The target is ClpS from Rhodobacterales, the adapter protein that delivers substrates to the ATP-dependent Clp protease. The binder is a helical minibinder of 72 residues.

Target sequence: MQTTQTNLMTSRLTIRAQNDGSDSDIGDQNGDTALATKPKSKTARPPMYKVMLLNDDYTPMEFVVHVLERFFGIGHSGAIELMLTVHKKGLAVVGVFSHEIAETKVMQVMECARQHEHPLQCTMEKE

Starting binder: GKKIIERQIIYLERNISFFDPFIKKTGKPSAYKIIVENLAKFLKKVEKNKKNSPKIKKLKKILKRLKKIIKQ

Predicted structure:
């Protein structure tokens, strides 16, 4: 029984799934979760953004492969296949990120391309 | 313009060098096909404009070799 004082038990504060308005337990004690606990779905996920590369007839294929490896962490063979997809389809999604990270990736790619005098275009749009 | 043609020559030369289809290590037939198509399209365009610099002559030789390789 002392068992007794713990209402802290192994409880309460753990990963809670949801507890909608029912009762009460615990892990804890007596203040079983207020039943106004938010479900995870109420803390909405941040929107995600696709980052895309567009094809052109001036940016060398090797540079596009290196951009994919350097800024998107894609292995060499996968980067070649994705670059060929950009060439064949005119554009391809190369990653999906939160808003701030997608903006950073677009800026990094565009800055790198212009520094090497390539007209490669990189853009983002909400998923 | 001449600037656009020179940029396309550089683009074609670097793509050919990157895949180096004459060494056969890439194993990417679709890349060779794309390179041949781009090279043929460019050379057809410059033929209409009657440009035939040494770099264009070199690219014509490369196209001829690549077409033989792809047919095999």
């Amino acid at each position: 029984m002392q068992t007794t004082q713990t209402n802290l038990m192994t409880s309460r504060l753990t990963i809670r799934a949801q507890n909608d308005g029912s009762d009460s337990d615990i892990g804890d004690q007596n203040g079983d979760t207020a039943l106004a606990t938010k479900p995870k779905s109420k803390t909405a996920r941040p929107p995600m953004y696709k980052v895309m590369l567009l094809n052109d007839d001036y940016t060398p294929m090797e540079f596009v492969v290196h951009v994919l490896e350097r800024f998107f962490g894609i292995g060499h063979s996968g980067a070649i296949e994705l670059m060929l997809t950009v060439h064949k389809k005119g554009l391809a999604v190369v990653g999906v990120f939160s808003h701030e990270i997608a903006e950073t990736k677009v800026m990094q790619v565009m800055e790198c391309a212009r520094q090497h005098e390539h007209p490669l275009q990189c853009t983002m749009e909400k998923e | 313009g001449k600037k656009i043609i020179e940029r396309q020559i550089i683009y074609l030369e670097r793509n050919i060098s990157f895949f180096d289809p004459f060494i056969k290590k890439t194993g990417k037939p679709s890349a060779y096909k794309i390179i041949v198509e781009n090279l043929a399209k460019f050379l057809k365009k410059v033929e209409k404009n009657k440009k035939n610099s040494p770099k264009i002559k070199k690219l014509k030789k490369i196209l001829k070799r690549l077409k033989k390789i792809i047919k095999q």

The site on the target runs from a loop, D56 to P60, into a helix bearing M61, E62 and V65, and across to a helical stretch with I80, M83, L84, H87 and K88. All structures and outcomes here are computed, and none has been checked by experiment. Each candidate is compared with the parent sequence, the best design up to that point. Swaps always refer to the binder.

The first candidate is I4->Y/Y11->M. Both positions lie in helix 1, where I4 rests on target Y58 and Y11 lies along the target loop from D57 to P60. Predicted affinity falls sharply. No reliable binding pose emerges, so there are no new contacts to read. Lost ring packing at 11 or extra bulk at 4 could be responsible.

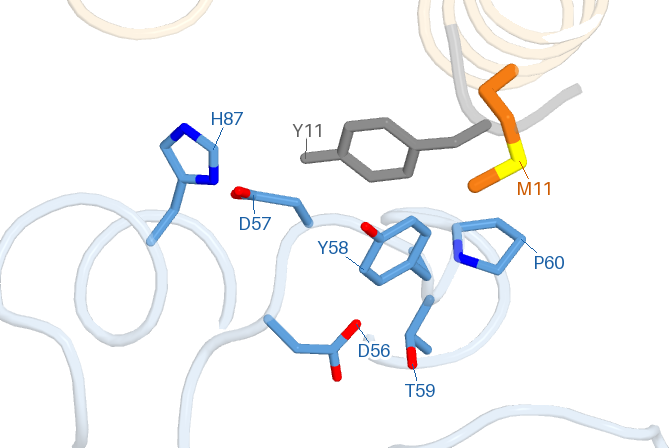
Y11->M beside target D56 to P60 and H87, with the old side chain in gray, the new one in orange and target residues in blue. Here and below, any dashes link polar atoms that lie close in one sampled model; some don't hold up in repeat predictions, and the text doesn't count them.

F22->L changes a helix 1 residue that has no lasting contact with the target. The predicted effect is strongly negative, and the binder's placement becomes uncertain. Leucine keeps the position hydrophobic with a smaller side chain, and the contacts do not explain why that matters here.

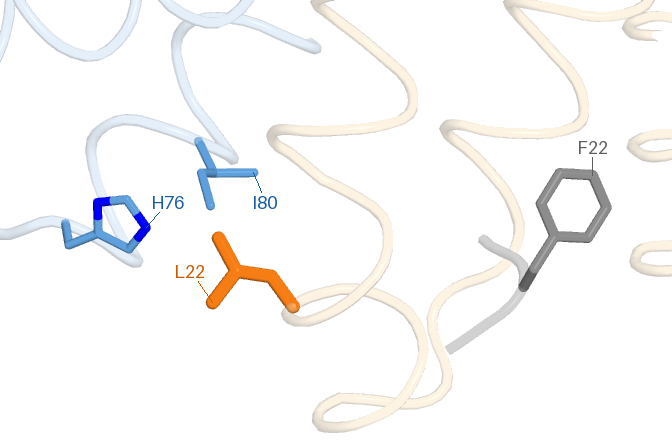
F22->L overlaid on the parent's pose, with target H76 and I80.

Next is Y11->L/R14->L/F19->Y. Y11 covers the target loop, R14 leans on target P60, and F19 sits against target M61, I80 and M83. This candidate is far inferior by the score and has no dependable pose. A hydroxyl at 19 may be awkward among nonpolar side chains, but the two leucines are also possible causes.

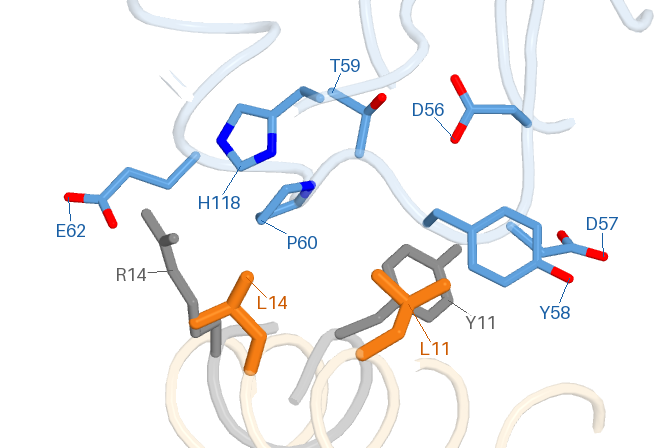
Y11->L and R14->L superimposed on the parent's pose, near target D56 to P60, E62 and H118.

I35->T alters helix 2 at a position without steady target contact. Predicted affinity is much lower, and the model cannot settle on a binding mode. Threonine is smaller and more polar than isoleucine, so it might weaken the binder's own packing, though no lost contact accounts for the result.

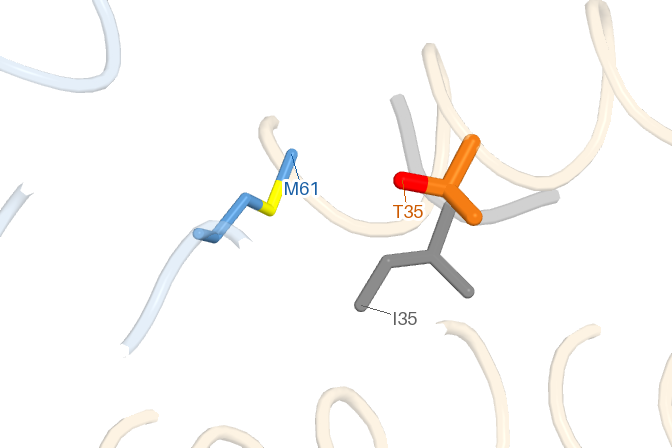
I35->T placed on the parent's pose, with target M61.

F19->I replaces the ring that meets target M61, I80 and M83. Predicted affinity falls steeply, with no trustworthy pose. Isoleucine is still hydrophobic but has less reach, and in this parent it may leave the patch poorly covered.

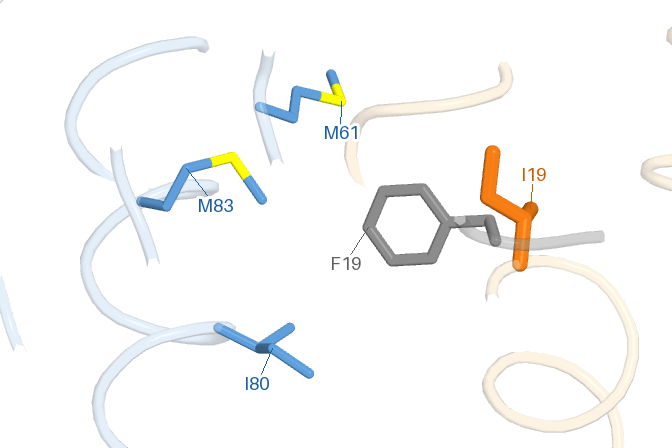
F19->I overlaid on the parent's pose, facing target M61, I80 and M83.

Y11->W exchanges the tyrosine on target D57 to P60 for a larger aromatic. By the score, it is far inferior to the parent sequence, and its docking is unresolved. Aromatic character alone is evidently not enough, perhaps because the indole fits the loop differently.

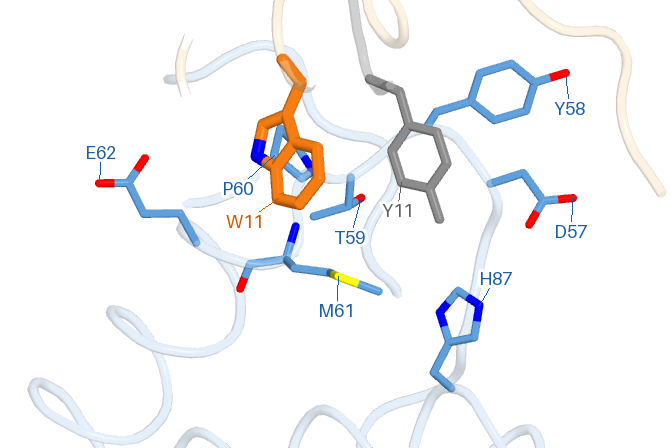
Y11->W superimposed on the parent's pose, with target D57 to E62 and H87.

Y11->K/F18->Y/F19->I changes the loop contact at 11, the ring at 18 that touches target E62 and V65, and the ring at 19 on target M61, I80 and M83. The predicted effect is heavily negative, again without a reliable pose. F19->I is already costly alone, and the other swaps do not compensate here.

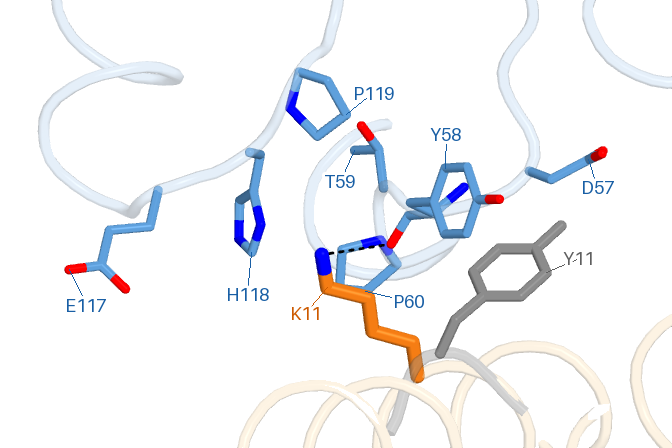
Y11->K with target D57 to P60 and E117 to P119.

F18->Y, taken alone, adds a hydroxyl to the ring lying on target E62 and V65. Predicted affinity is far lower, and no clear arrangement of the complex results. The hydroxyl may lack room, or may be buried without a hydrogen-bond partner.

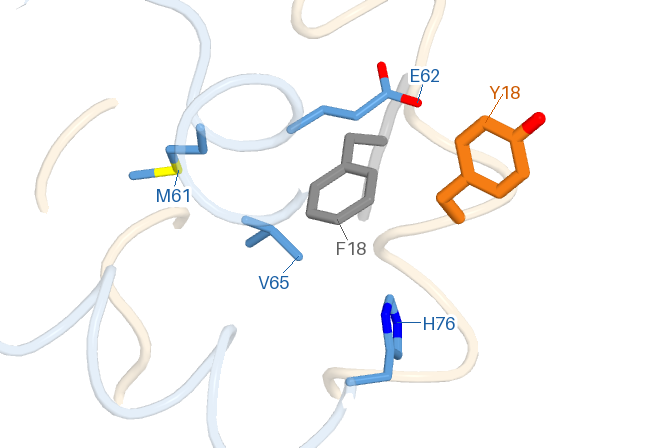
F18->Y placed on the parent's pose, near target M61, E62, V65 and H76.

The next candidate is R14->Y/N15->T/K28->H. R14 touches target P60, N15 packs against target M61 and hydrogen-bonds to its backbone, and K28, in a binder loop, forms a salt bridge with target E81. Predicted affinity falls a long way and the pose is uncertain. Threonine may miss the backbone bond, and histidine, usually uncharged, is a weak partner for glutamate. The individual costs cannot be separated.

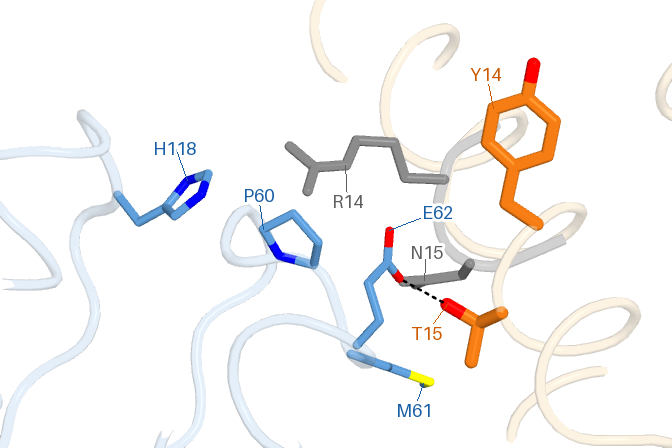
N15->T and R14->Y with target P60, M61, E62 and H118.

Y11->E/N15->W/N38->T replaces the tyrosine on the target loop and the asparagines that hydrogen-bond to the target's M61 backbone and H87. The result is much inferior by the score, with no credible pose. Glutamate near target D57 could be repelled, tryptophan may crowd M61, and threonine may fall short of H87.

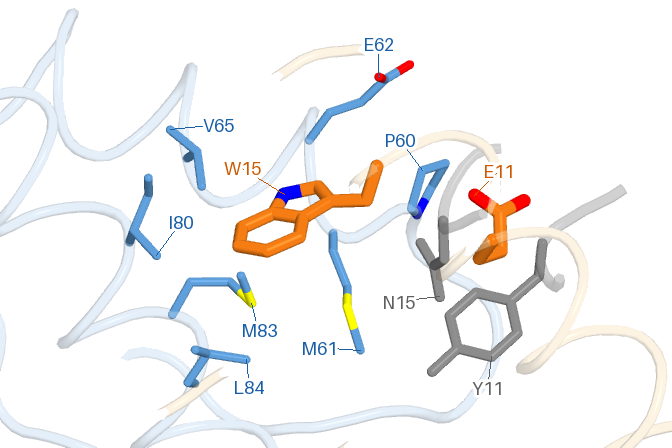
N15->W and Y11->E with target P60 to E62, V65, I80, M83 and L84.

R14->H changes only the residue resting on target P60. Its predicted effect is strongly negative, leaving the binder without a well-defined position. Arginine's long chain may cover the proline in a way histidine cannot, and its charge may suit this acidic part of the target.

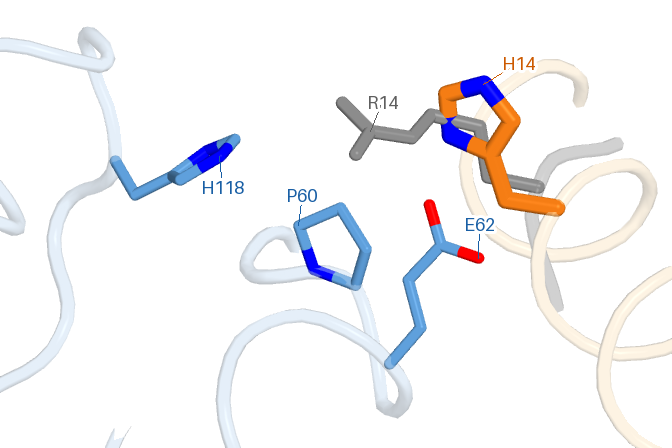
R14->H beside target P60, E62 and H118.

In R7->W/Y11->N, both original residues touch target Y58, and Y11 also meets D57, T59 and P60. Predicted affinity is much lower, and no pose can be trusted. A short asparagine probably covers less of the loop, although the bulky tryptophan could also be at fault.

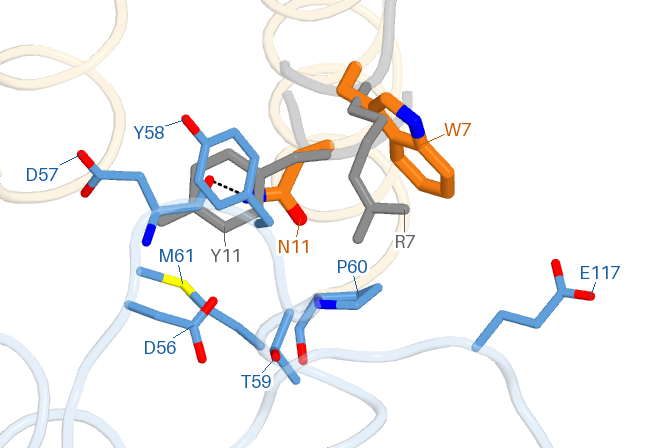
Y11->N and R7->W with target D56 to M61 and E117.

Y11->F removes just the hydroxyl from the ring on target D57 to P60. Even so, predicted affinity falls sharply and the pose is no longer secure. The parent shows no hydrogen bond from that hydroxyl, so the contacts offer no explanation. The starting interface may simply be fragile.

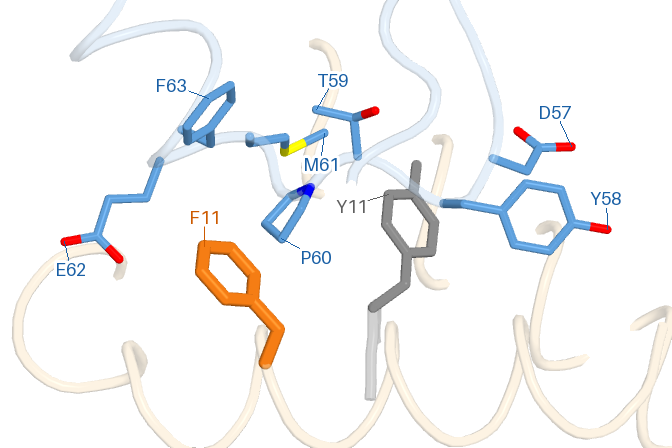
Y11->F overlaid on the parent's pose, with target D57 to F63.

R7->I/I34->N changes a contact with target Y58 and a helix 2 residue that lies against target M61, L84, H87 and K88. It is far inferior by the score and yields no dependable complex. A polar amide on that largely nonpolar surface is a plausible cause, but the swap at 7 is not tested separately.

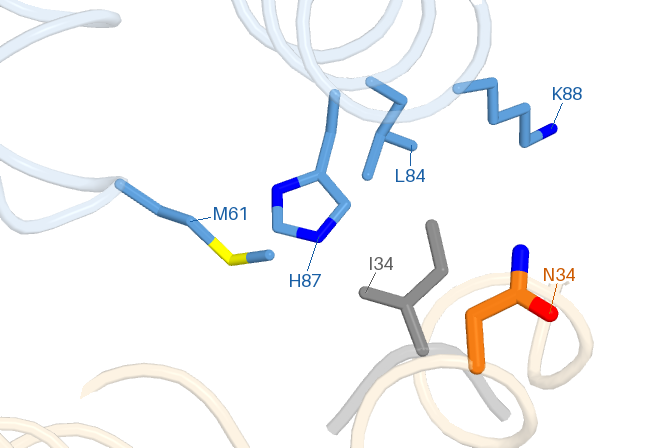
I34->N superimposed on the parent's pose, with target M61, L84, H87 and K88.

Y11->K/N15->D/F19->I changes the tyrosine on the target loop, the asparagine bonded to the target's M61 backbone, and the ring on target M61, I80 and M83. Predicted affinity rises sharply, and this becomes the parent sequence. K11 lies against target Y58 and P60, D15 keeps the backbone hydrogen bond and the packing on M61, and I19 only grazes I80 and M83. Binder F18 now reaches target H76 and I80, and binder F22 meets target E81, while the bond from binder N38 to target H87 is lost.

Target M61 sits at the start of a helix, where exposed backbone NH groups generally welcome a carboxylate, so aspartate may anchor better than asparagine. The smaller I19 may also let neighboring rings approach. Y11->K and F19->I fared badly alongside F18->Y, which suggests that context matters, but no candidate isolates N15->D. The gain belongs to the combination.

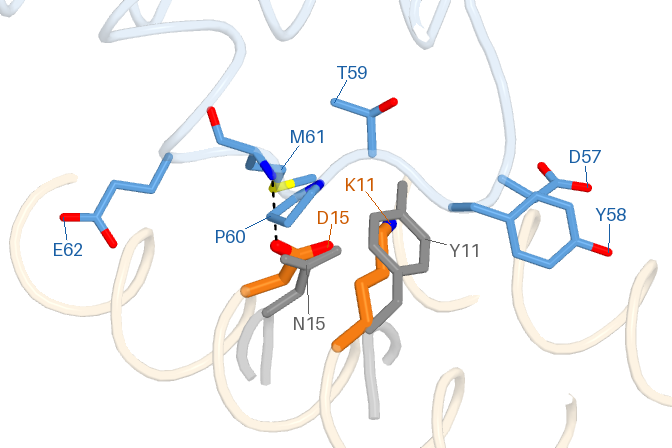
Y11->K and N15->D with target D57 to E62, the old binder overlaid on the new pose.

E13->D shortens an acidic side chain in helix 1 that makes no steady contact with the target. The predicted effect is positive, and the swap is carried forward. D13 also stays clear of the target. Elsewhere, binder K45 gains a salt bridge to target D57, and binder R7 takes up packing on target Y58 as binder Q8 gives it up. The benefit seems indirect, perhaps from a small adjustment of the helices.

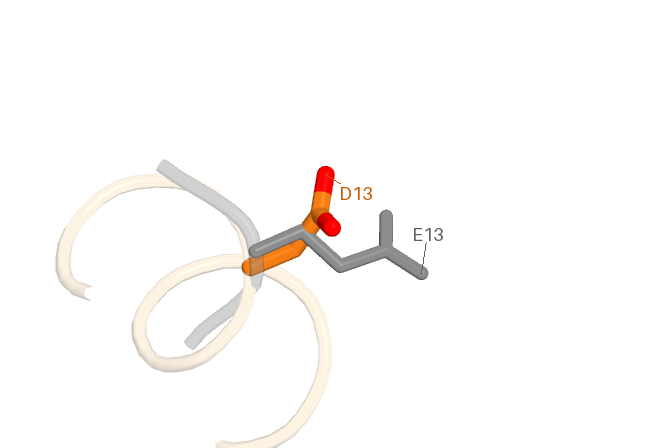
E13->D, with no target residue near enough to be drawn.

P21->R/F22->L replaces a helix 1 proline with no lasting target contact and the ring that now rests on target I80 and E81. The candidate is superior by the score and becomes the parent sequence. The pose shifts: R21 forms a salt bridge with target E62, and L22 keeps the contact with I80. Binder Q8 returns to target Y58, I19 meets target M61, and K11 leaves target P60 and hydrogen-bonds to the T59 backbone. Binder F18 withdraws from target H76 and I80.

The new charge pair may help, as may removing a proline from a helix. F22->L was harmful alone in the starting binder, but both its partner and its background differ here, so neither swap can take sole credit.

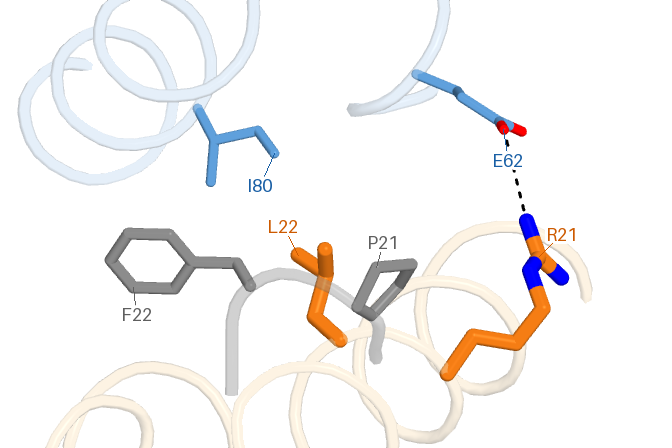
F22->L and P21->R with target E62 and I80, the old binder overlaid on the new pose.

S17->L/T26->S changes two helix 1 residues, neither in steady contact with the target. Predicted affinity is about unchanged, and the parent sequence stays. L17 and S26 make no lasting contacts either, consistent with positions that contribute little to this interface.

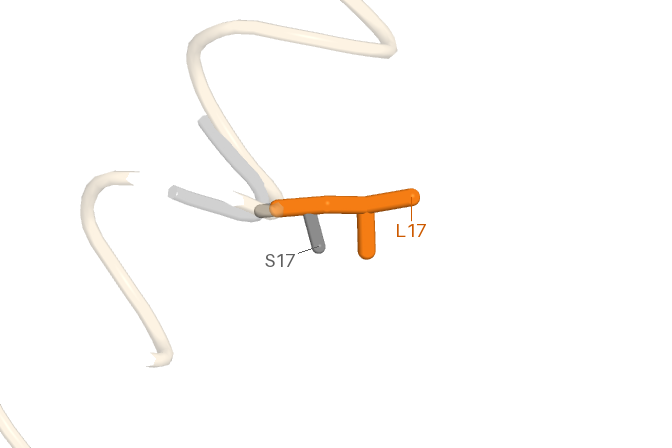
S17->L, with no target residue within drawing range.

The best design overall carries Y11->K/E13->D/N15->D/F19->I/P21->R/F22->L. It is far superior to the starting binder by the score, and its interface is predicted with confidence.

Final binder: GKKIIERQIIKLDRDISFIDRLIKKTGKPSAYKIIVENLAKFLKKVEKNKKNSPKIKKLKKILKRLKKIIKQ

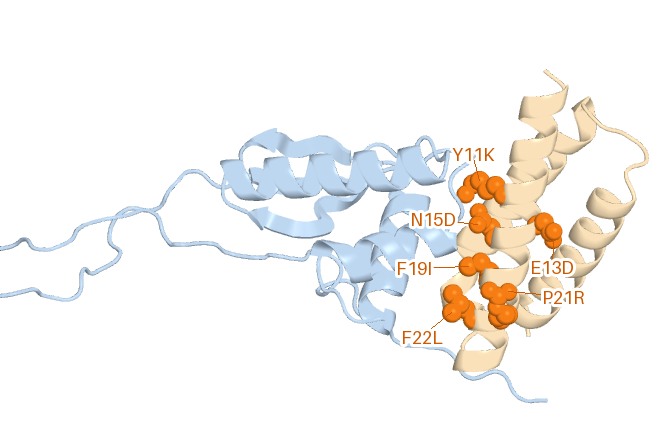
The final complex, with the target in pale blue, the binder in pale orange and side chains that differ from the start as orange spheres.

The predictions favor a binder organized around target M61, with a small hydrogen-bonding side chain at binder position 15, here aspartate, meeting its backbone and with F18, I19 and I35 around its side chain. Along the target loop, they favor I4 and Q8 on Y58, with Q8 also forming a hydrogen bond, F42 on D57, R14 on P60, and a long lysine at 11 that packs along the loop and bonds to the T59 backbone. Target E62 pairs with a positive side chain at 21, and target V65 with the phenylalanine at 18. On the other helical stretch, binder L22 covers target I80, binder Y32, I34 and I35 supply nonpolar packing over the L84 to K88 surface, and binder N38 hydrogen-bonds to target H87.

The predictions argue against a hydroxyl on the ring at 18, histidine at 14, threonine at 35, and tryptophan or phenylalanine at 11, though each was tested only in the starting binder. They also caution against judging a swap out of context: the smaller hydrophobic residues at 19 and 22 are unfavorable alone in the starting binder, yet both belong to the design with the highest predicted affinity.